# Side-chain swaps in a minibinder for biotin carboxyl carrier protein

The target is the biotin carboxyl carrier protein of acetyl-CoA carboxylase from Lactobacillaceae.

Target sequence: MELKDLDRLVEKYARQGYQQIRVKAGDLEIEVTKPALASETVTPVAATPASTVAETEDEVVTLPSPMVGVVHLAPDLKVGQSLTAGQELGQIESMKLFNPLVSPTDGTLTAVLVADDATVEYEQPLFTMRKDR

Starting binder sequence: SPELERLQSEFRMLYMEAISVYQRVKRVVERKGSRRLAREFRKFAKEHRKMMRYFVILFNKYAEDANKMKALIMIIKEFIRMVERVLRKVEQ

Computed backbone of the complex, before any changes:
């Protein structure tokens, strides 16, 4: 579905009032649920258990944007600074409101991946940090 | 206008609800650890991100038009229902 198709649907709903118009999910919904569930009747495949690499403790994690908008970085944000849980790293301006961006844990800021005042997308990486513990 | 402010607040609430239901789908897919579900989730995630971008664009375009805002609210409600159907299916 393209933006122009969605915009046309907005116009249809606006003209018709709150009438019945449905937006399709496409075929993704079918593939996520049908093939996985239907395979319960097939012969079990002998899977070699893969050894998991589990040595990624205290690794750098990514802090993504919670929404589409314009990012406003906290002043004097510096790579290498200590972060506390709940510390504000900036704000996302979206839909005429400001939404705070906070550190989820204690740790160290390792990178800032966006410029101040940049447009960002949903789940776009904004920062990286190393978690304490 | 009080009506427009109420409609805008309602849409913002629904936008956050669409994110919340998506995050629940993501958590279930991660918990199950199926490579097939992870591939299908990537396709779903890409479509979800695209739709969330479109909702912000159309909100900004129509924020001062009560009829267009009402229509946009109905559309995002339908979108949430679609994401909820995905959630129920991956939980099985």
């Amino acid at each position: 579905m393209e933006l122009k198709d969605l915009d046309r649907l907005v116009e249809k709903y606006a003209r018709q009032g709150y009438q019945q118009i449905r937006v399709k999910a496409g075929d993704l919904e079918i593939e996520v649920t049908k093939p996985a569930l239907a395979s319960e009747t097939v012969t079990p495949v002998a899977a070699t258990p893969a050894s998991t690499v589990a040595e990624t403790e205290d690794e750098v994690v990514t802090l993504p944007s919670p929404m589409v908008g314009v990012v406003h970085l906290a002043p004097d944000l510096k790579v290498g600074q200590s972060l506390t849980a709940g510390q504000e790293l900036g704000q996302i301006e979206s839909m005429k409101l400001f939404n705070p961006l906070v550190s989820p844990t204690d740790g160290t800021l390792t990178a800032v991946l966006v410029a101040d005042d940049a447009t960002v997308e949903y789940e776009q990486p904004l920062f990286t940090m190393r978690k304490d513990r | 206008s009080p009506e427009l402010e109420r409609l805008q607040s309602e849409f913002r609430m629904l936008y956050m609800e669409a994110i919340s239901v998506y995050q629940r789908v993501k958590r279930v897919v991660e918990r199950k650890g199926s490579r097939r579900l992870a591939r299908e989730f990537r396709k779903f995630a890409k479509e979800h991100r695209k739709m969330m971008r479109y909702f912000v664009i159309l909100f900004n375009k129509y924020a001062e038009d009560a009829n267009k805002m009402k229509a946009l609210i109905m559309i995002i409600k339908e979108f949430i229902r679609m994401v909820e159907r995905v959630l129920r299916k991956v939980e099985q």

Nothing here is measured in a lab: the structures are predictions, and each effect is judged by a computed score for the interface.

1. The first candidate carries the binder swaps p.Arg12Glu and p.Lys26Phe, and it scores far below the starting design. In the binder's first helix, Arg12 hydrogen-bonds to the backbone of target Met95 and rests against Met95 and Leu97, while Lys26 forms a salt bridge with target Glu123. The variant cannot be placed with confidence. Glutamate cannot donate that hydrogen bond and phenylalanine cannot pair with an acid, so either loss could be responsible.

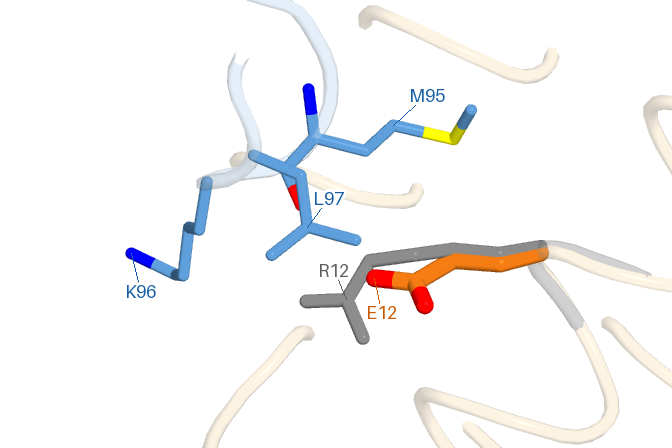
The p.Arg12Glu swap near target Met95, Lys96 and Leu97, with the old side chain gray, the new one orange and target residues blue. In every panel, a dashed line is a polar contact in that particular model; the text follows the consensus of the predictions, so the two can differ.

2. Combining p.Lys50Glu with p.Met82Tyr leaves the score about level. Binder Lys50 gives up its hydrogen bond to the backbone of target Met1, and Met82 its faint contact with target Glu29; neither replacement finds a lasting partner. The pose shifts, bringing binder Phe55 onto target Leu6 while binder Gln23 and Phe44 lose target Glu123 and Leu28, respectively. The bond to Met1 looks dispensable.

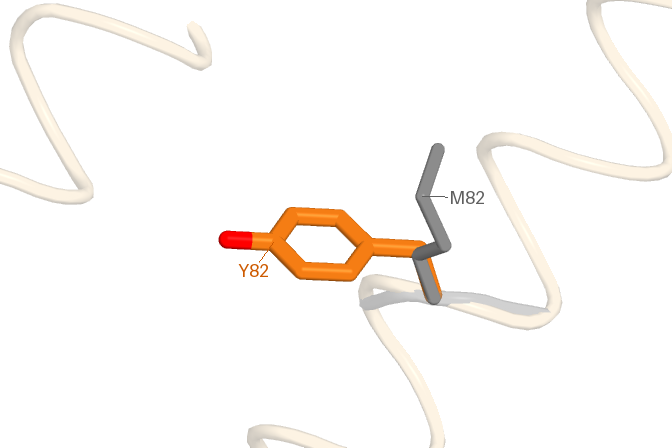
The p.Met82Tyr swap, with no target residue near enough to draw.

3. On its own, p.Phe59Ser is predicted to diminish binding sharply. Phe59, in the binder's second helix, lies against target Met95 and Lys96, and with serine there the model finds no reliable pose. A small polar group probably cannot replace the broad ring that covers methionine and the hydrocarbon stem of lysine.

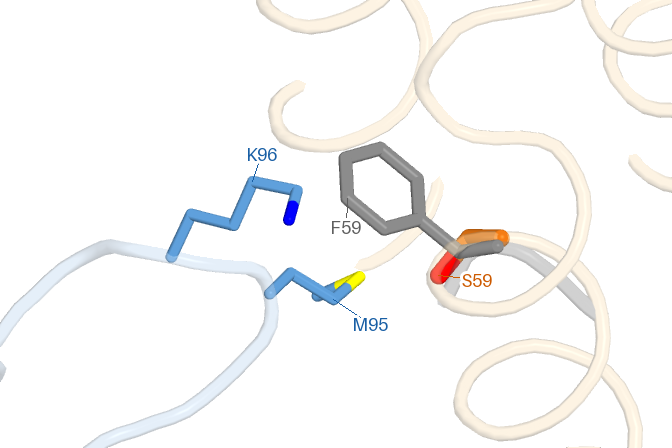
The p.Phe59Ser swap beside target Met95 and Lys96.

4. The p.Ile75Pro candidate is inferior by the score. From the binder's third helix, Ile75 nestles against target Leu9 and Val10, whereas the proline variant has no dependable placement. Proline offers less nonpolar reach and lacks the backbone NH that a helix needs, so both packing and fold may suffer.

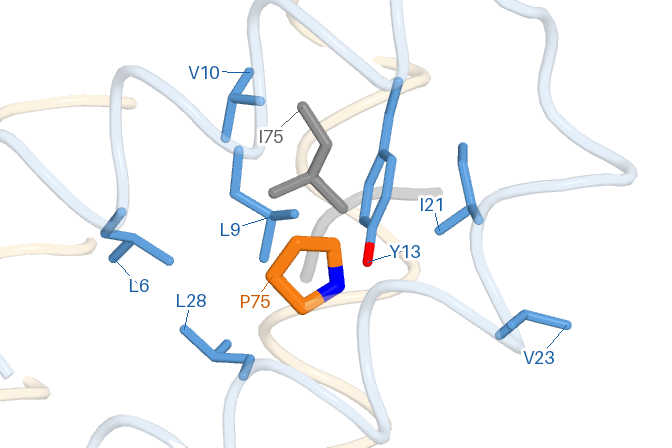
The p.Ile75Pro swap among target residues including Leu6, Leu9, Val10 and Tyr13.

5. Together, p.Asn60Ile and p.Lys89Asn are expected to reduce affinity. Binder Asn60 only grazes target Met95, and Lys89 has no persistent partner, yet the new complex is too uncertain to read. Such sparse contacts do not explain the drop or show which swap causes it.

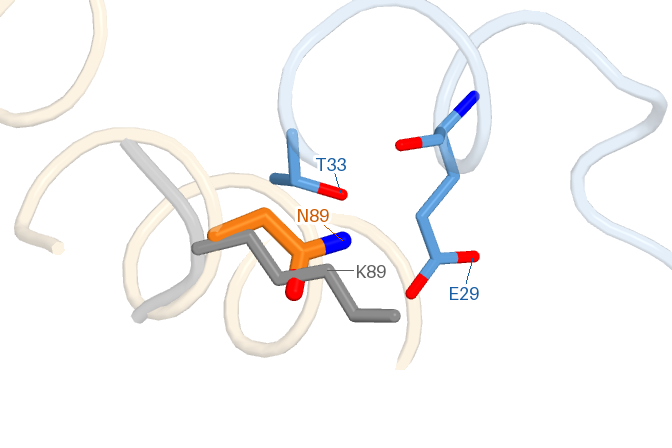
The p.Lys89Asn swap with target Glu29 and Thr33.

6. With p.Phe55His and p.Leu72Val, predicted binding hardly changes. Binder Phe55 skims target Leu6 and histidine loses that touch, while Val72 settles onto target Val10, which Leu72 only brushes. In the shifted pose, binder Tyr15 and Leu58 pick up target Met67 and Val10, but binder Phe44 and Ala71 let go of target Leu28 and Ala14. The gains and losses may simply cancel.

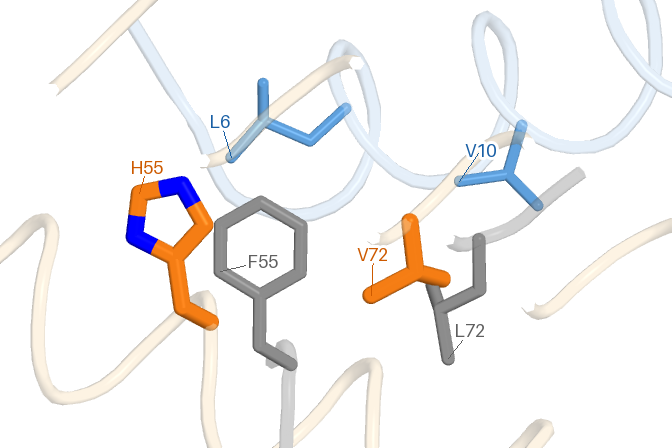
The p.Leu72Val and p.Phe55His swaps near target Leu6 and Val10.

7. The pair p.Ile57Met and p.Asn67Trp scores about even with the starting design. Binder Met57 keeps isoleucine's contact with target Leu3, as suits another nonpolar side chain. Trp67 reaches target Gly17 and Tyr18, where asparagine merely edges up to Ala14. However, the pose moves, separating binder Phe44 from target Leu28 and binder Met74 from target Tyr13, which may offset the added surface.

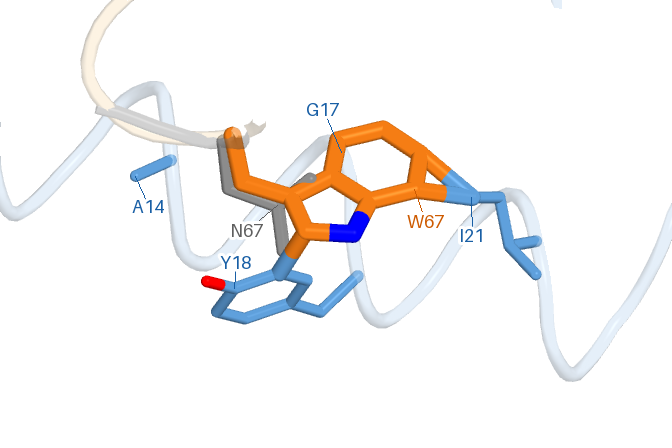
The p.Asn67Trp swap with target Ala14, Gly17, Tyr18 and Ile21.

8. Introducing p.Phe44Trp and p.Val56Met is predicted to diminish binding. Binder Phe44 leans on target Leu28, and Val56 fits against target Val68 and Met95; after the swaps, no trustworthy pose emerges. Both replacements are larger, so crowding is plausible, though it cannot be assigned to either position.

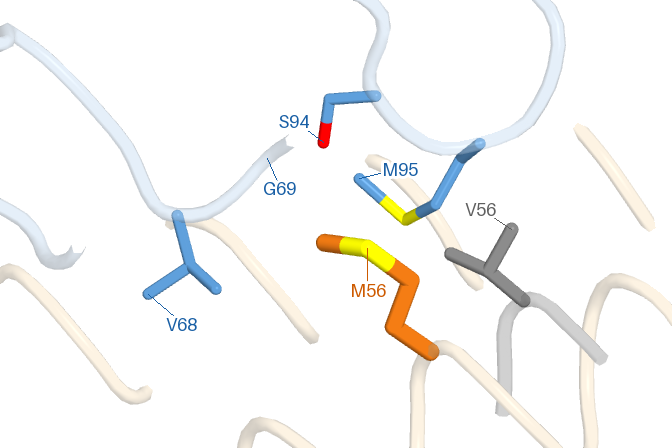
The p.Val56Met swap beside target Val68, Gly69, Ser94 and Met95.

9. The single swap p.His48Ala is expected to enhance affinity, and this candidate becomes the best design so far. His48, in the binder's second helix, makes only glancing contact with target Tyr122. Alanine has no stable contact of its own, but binder Met52, a helical turn away, now presses on Tyr122. Removing a polar ring may let nonpolar surface settle against the tyrosine.

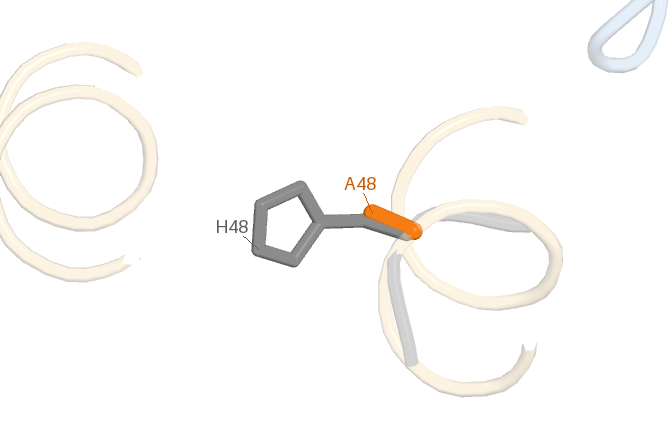
The p.His48Ala swap, with no target residue close enough to show.

10. Adding p.Glu47Asp and p.Arg85Asn to the Ala48 design makes no clear difference to the score. Binder Glu47 scarcely reaches target Met1, and the shorter aspartate holds no contact. Position 85 stays free of the target with either residue. The pose shifts, but these side chains seem to contribute little.

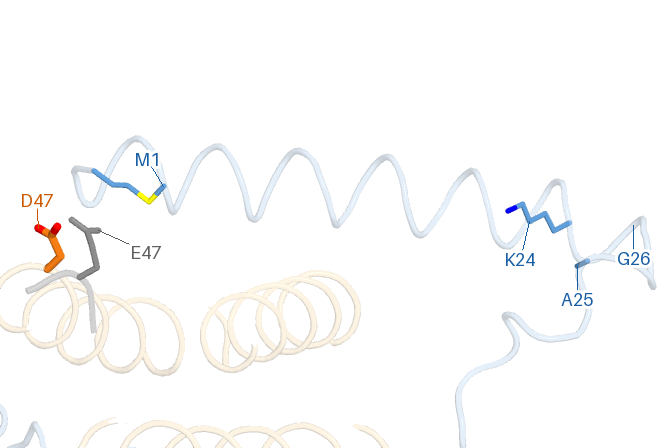
The p.Glu47Asp swap with target Met1, Lys24, Ala25 and Gly26.

11. A candidate with p.Arg12Leu and p.Lys77Tyr scores far below the best design so far. Binder Leu12 still touches target Met95 and Leu97 but cannot make arginine's backbone hydrogen bond. Tyr77 gains target Val23, where lysine has no regular partner. As the pose moves, binder Tyr15 loses a hydrogen bond to the backbone of target Val68, and binder Met52 leaves target Tyr122. Both replacements of Arg12 accompany large drops, suggesting that its hydrogen bond matters, although neither is tested alone.

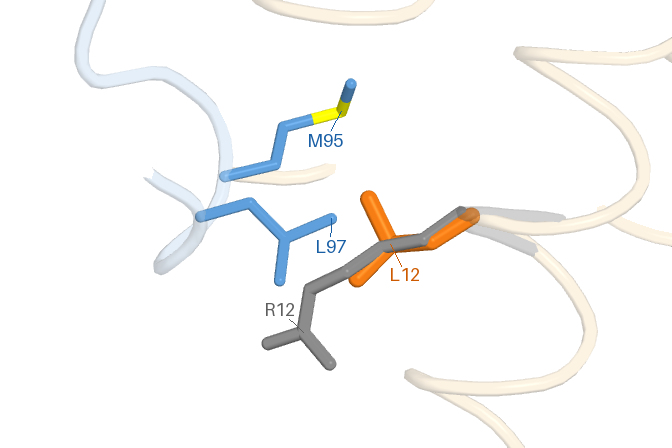
The p.Arg12Leu swap against target Met95 and Leu97.

12. Pairing p.Met13Glu with p.Lys50Arg leaves expected affinity much the same. Binder position 13 has no consistent contact before or after. Arg50 keeps the hydrogen bond to the backbone of target Met1 and adds a salt bridge with target Glu2 in a shifted pose. A charge pair at the target's chain end, probably mobile and exposed to water, may be worth little.

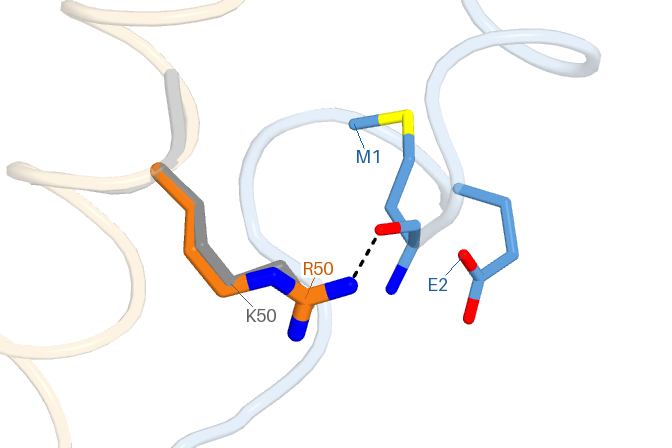
The p.Lys50Arg swap near target Met1 and Glu2.

13. The candidate bearing p.Ala48Phe and p.Glu84Lys is superior by the score, and both swaps carry forward into the new best design so far. Binder Phe48 lies directly on target Tyr122, which alanine does not reach, while binder Met52 gives up that contact. Position 84 has no steady partner as either glutamate or lysine. A nonpolar ring suits tyrosine's flat face, making Phe48 the likelier contributor, but an effect of the charge reversal cannot be excluded.

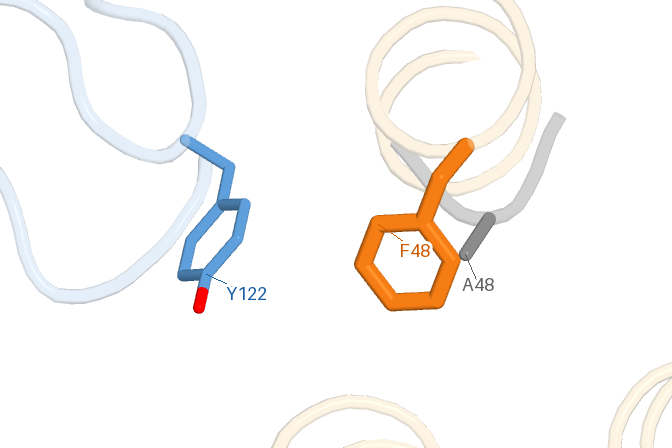
The p.Ala48Phe swap next to target Tyr122.

14. On this new background, p.Arg81Asn scores about the same. Neither arginine nor asparagine at this spot in the binder's third helix holds on to the target. The pose shifts, but the positive charge appears unnecessary.

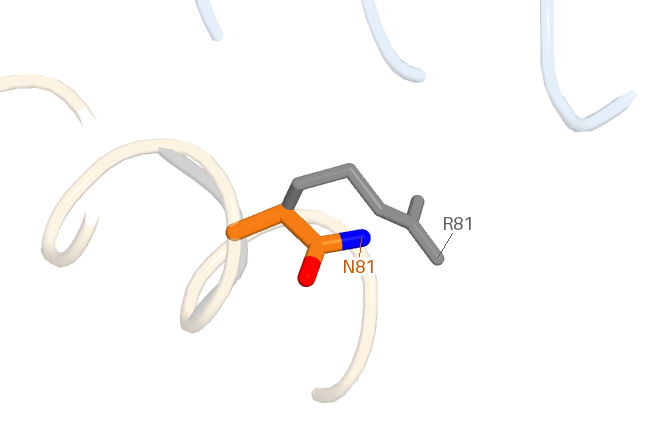
The p.Arg81Asn swap, with no target residue within drawing range.

15. Predicted binding is essentially unchanged by p.Leu58Ile. Like leucine, binder Ile58 sits against target Leu3, Leu6 and Asp7, although binder Met51 and Tyr54 both lose touch with Leu6. This helical patch seems to accept a differently branched nonpolar side chain of the same size.

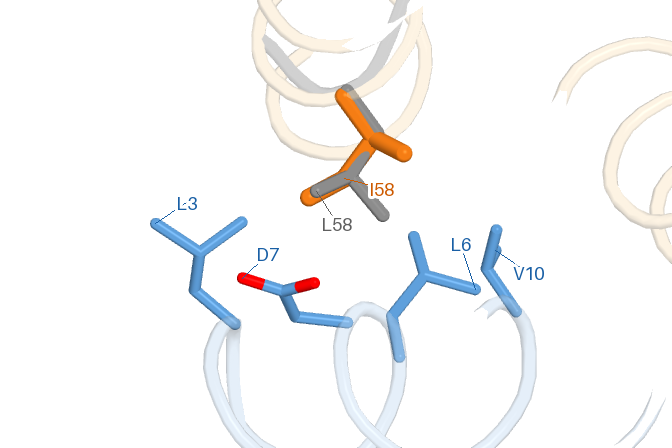
The p.Leu58Ile swap among target Leu3, Leu6, Asp7 and Val10.

16. The p.Ser9Gly candidate roughly ties with the best design so far. Position 9, in the binder's first helix, has no lasting target contact with either residue. Glycine can loosen a helix, and the pose does move, but no cost is apparent.

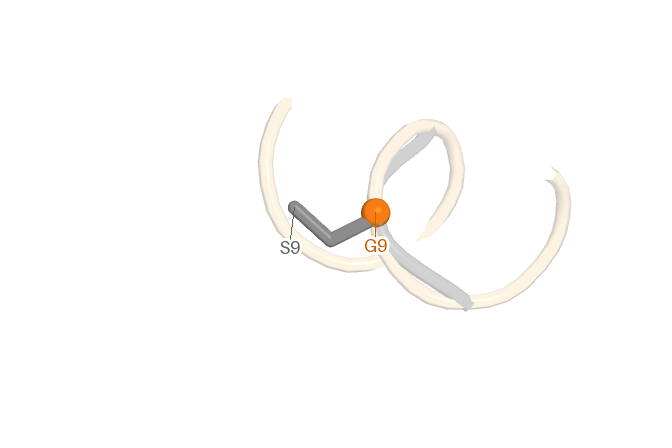
The p.Ser9Gly swap, with no target residue near enough to appear.

17. With p.Leu58Tyr and p.Ile75Leu, the design is expected to lose affinity. Binder Tyr58 retains target Leu3, Leu6 and Asp7 and adds hydrogen bonds to the backbone of Leu3 and Asp7. Leu75 keeps isoleucine's contacts with target Leu9, Val10 and Tyr13. Yet the pose shifts, breaking the hydrogen bonds from binder Lys50 and Tyr62 to target Met1 and Glu11, and parting binder Met51 from target Leu6. The bulky tyrosine may push its neighbors out of place, though Leu75 could share the blame.

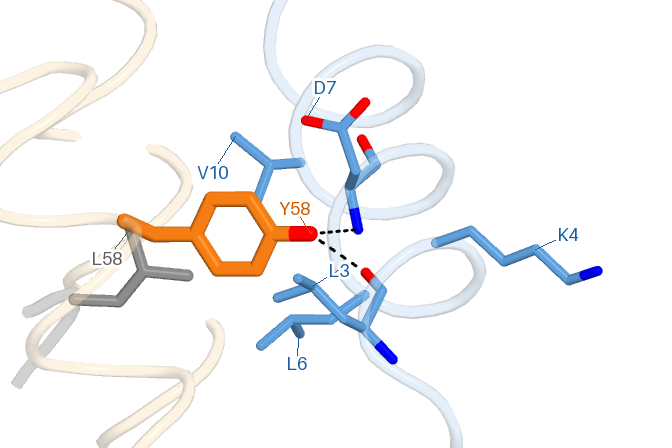
The p.Leu58Tyr swap with target Leu3, Lys4, Leu6, Asp7 and Val10.

18. Swapping in p.Arg81Tyr has no appreciable effect on the score. The pose shifts, but binder Tyr81 forms no enduring contact, just like arginine and asparagine. An aromatic ring apparently adds little without a partner.

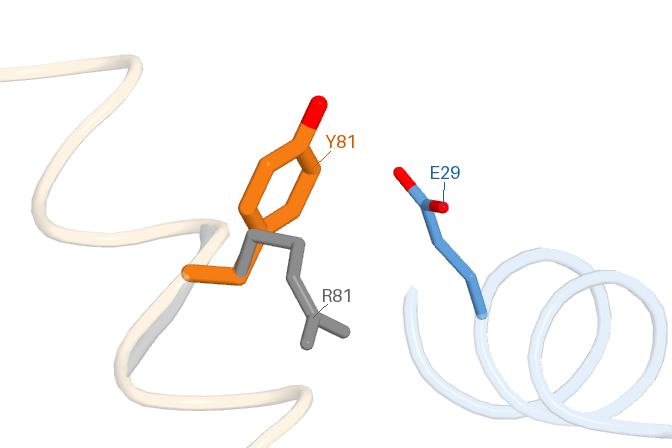
The p.Arg81Tyr swap with target Glu29.

The best design overall is candidate 13, which differs from the start by p.His48Phe and p.Glu84Lys. It scores far above the starting design, and its interface is predicted with confidence.

Final binder sequence: SPELERLQSEFRMLYMEAISVYQRVKRVVERKGSRRLAREFRKFAKEFRKMMRYFVILFNKYAEDANKMKALIMIIKEFIRMVKRVLRKVEQ

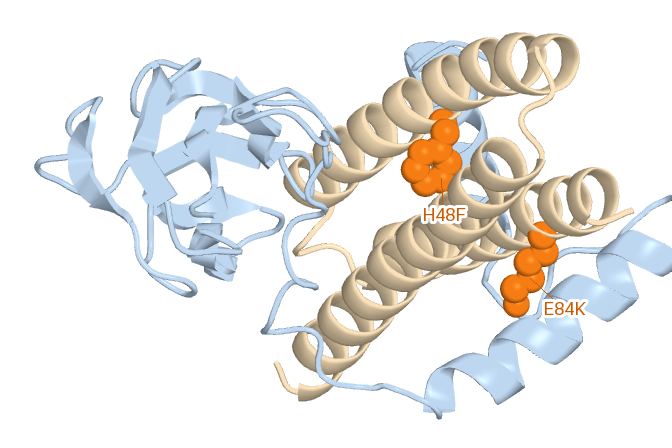
The final complex, with the target pale blue, the binder pale orange and the side chains that differ from the start as orange spheres.

The predictions favor a binder that covers the target's Met95 region, its Tyr122 loop and its N-terminal helical stretch. Around target Met95 and Lys96, they favor a large nonpolar ring at binder position 59, which has the clearest support from a lone swap. Arginine at 12, which both packs and donates a backbone hydrogen bond, and compact valine at 56 also look worth keeping, on evidence from paired swaps.

Beside target Tyr122, binder position 48 does better with a nonpolar residue than with histidine, and phenylalanine features in the top design. The neighboring acids are met by positive side chains: binder Lys26 and Arg49 pair with target Glu123, and binder Arg53 with target Glu121. Along target Leu3, Leu6, Leu9 and Val10, the models favor medium-sized aliphatic residues, such as leucine or isoleucine at binder position 58 and isoleucine at 75.

The changes to avoid are a small polar residue at binder position 59, proline at 75 and, less certainly, replacing Arg12 or adding bulk at 56 or 58. Binder positions 9, 47, 50, 81 and 85 tolerate the swaps tried, but extra contacts at the rim bring no predicted gain in these candidates.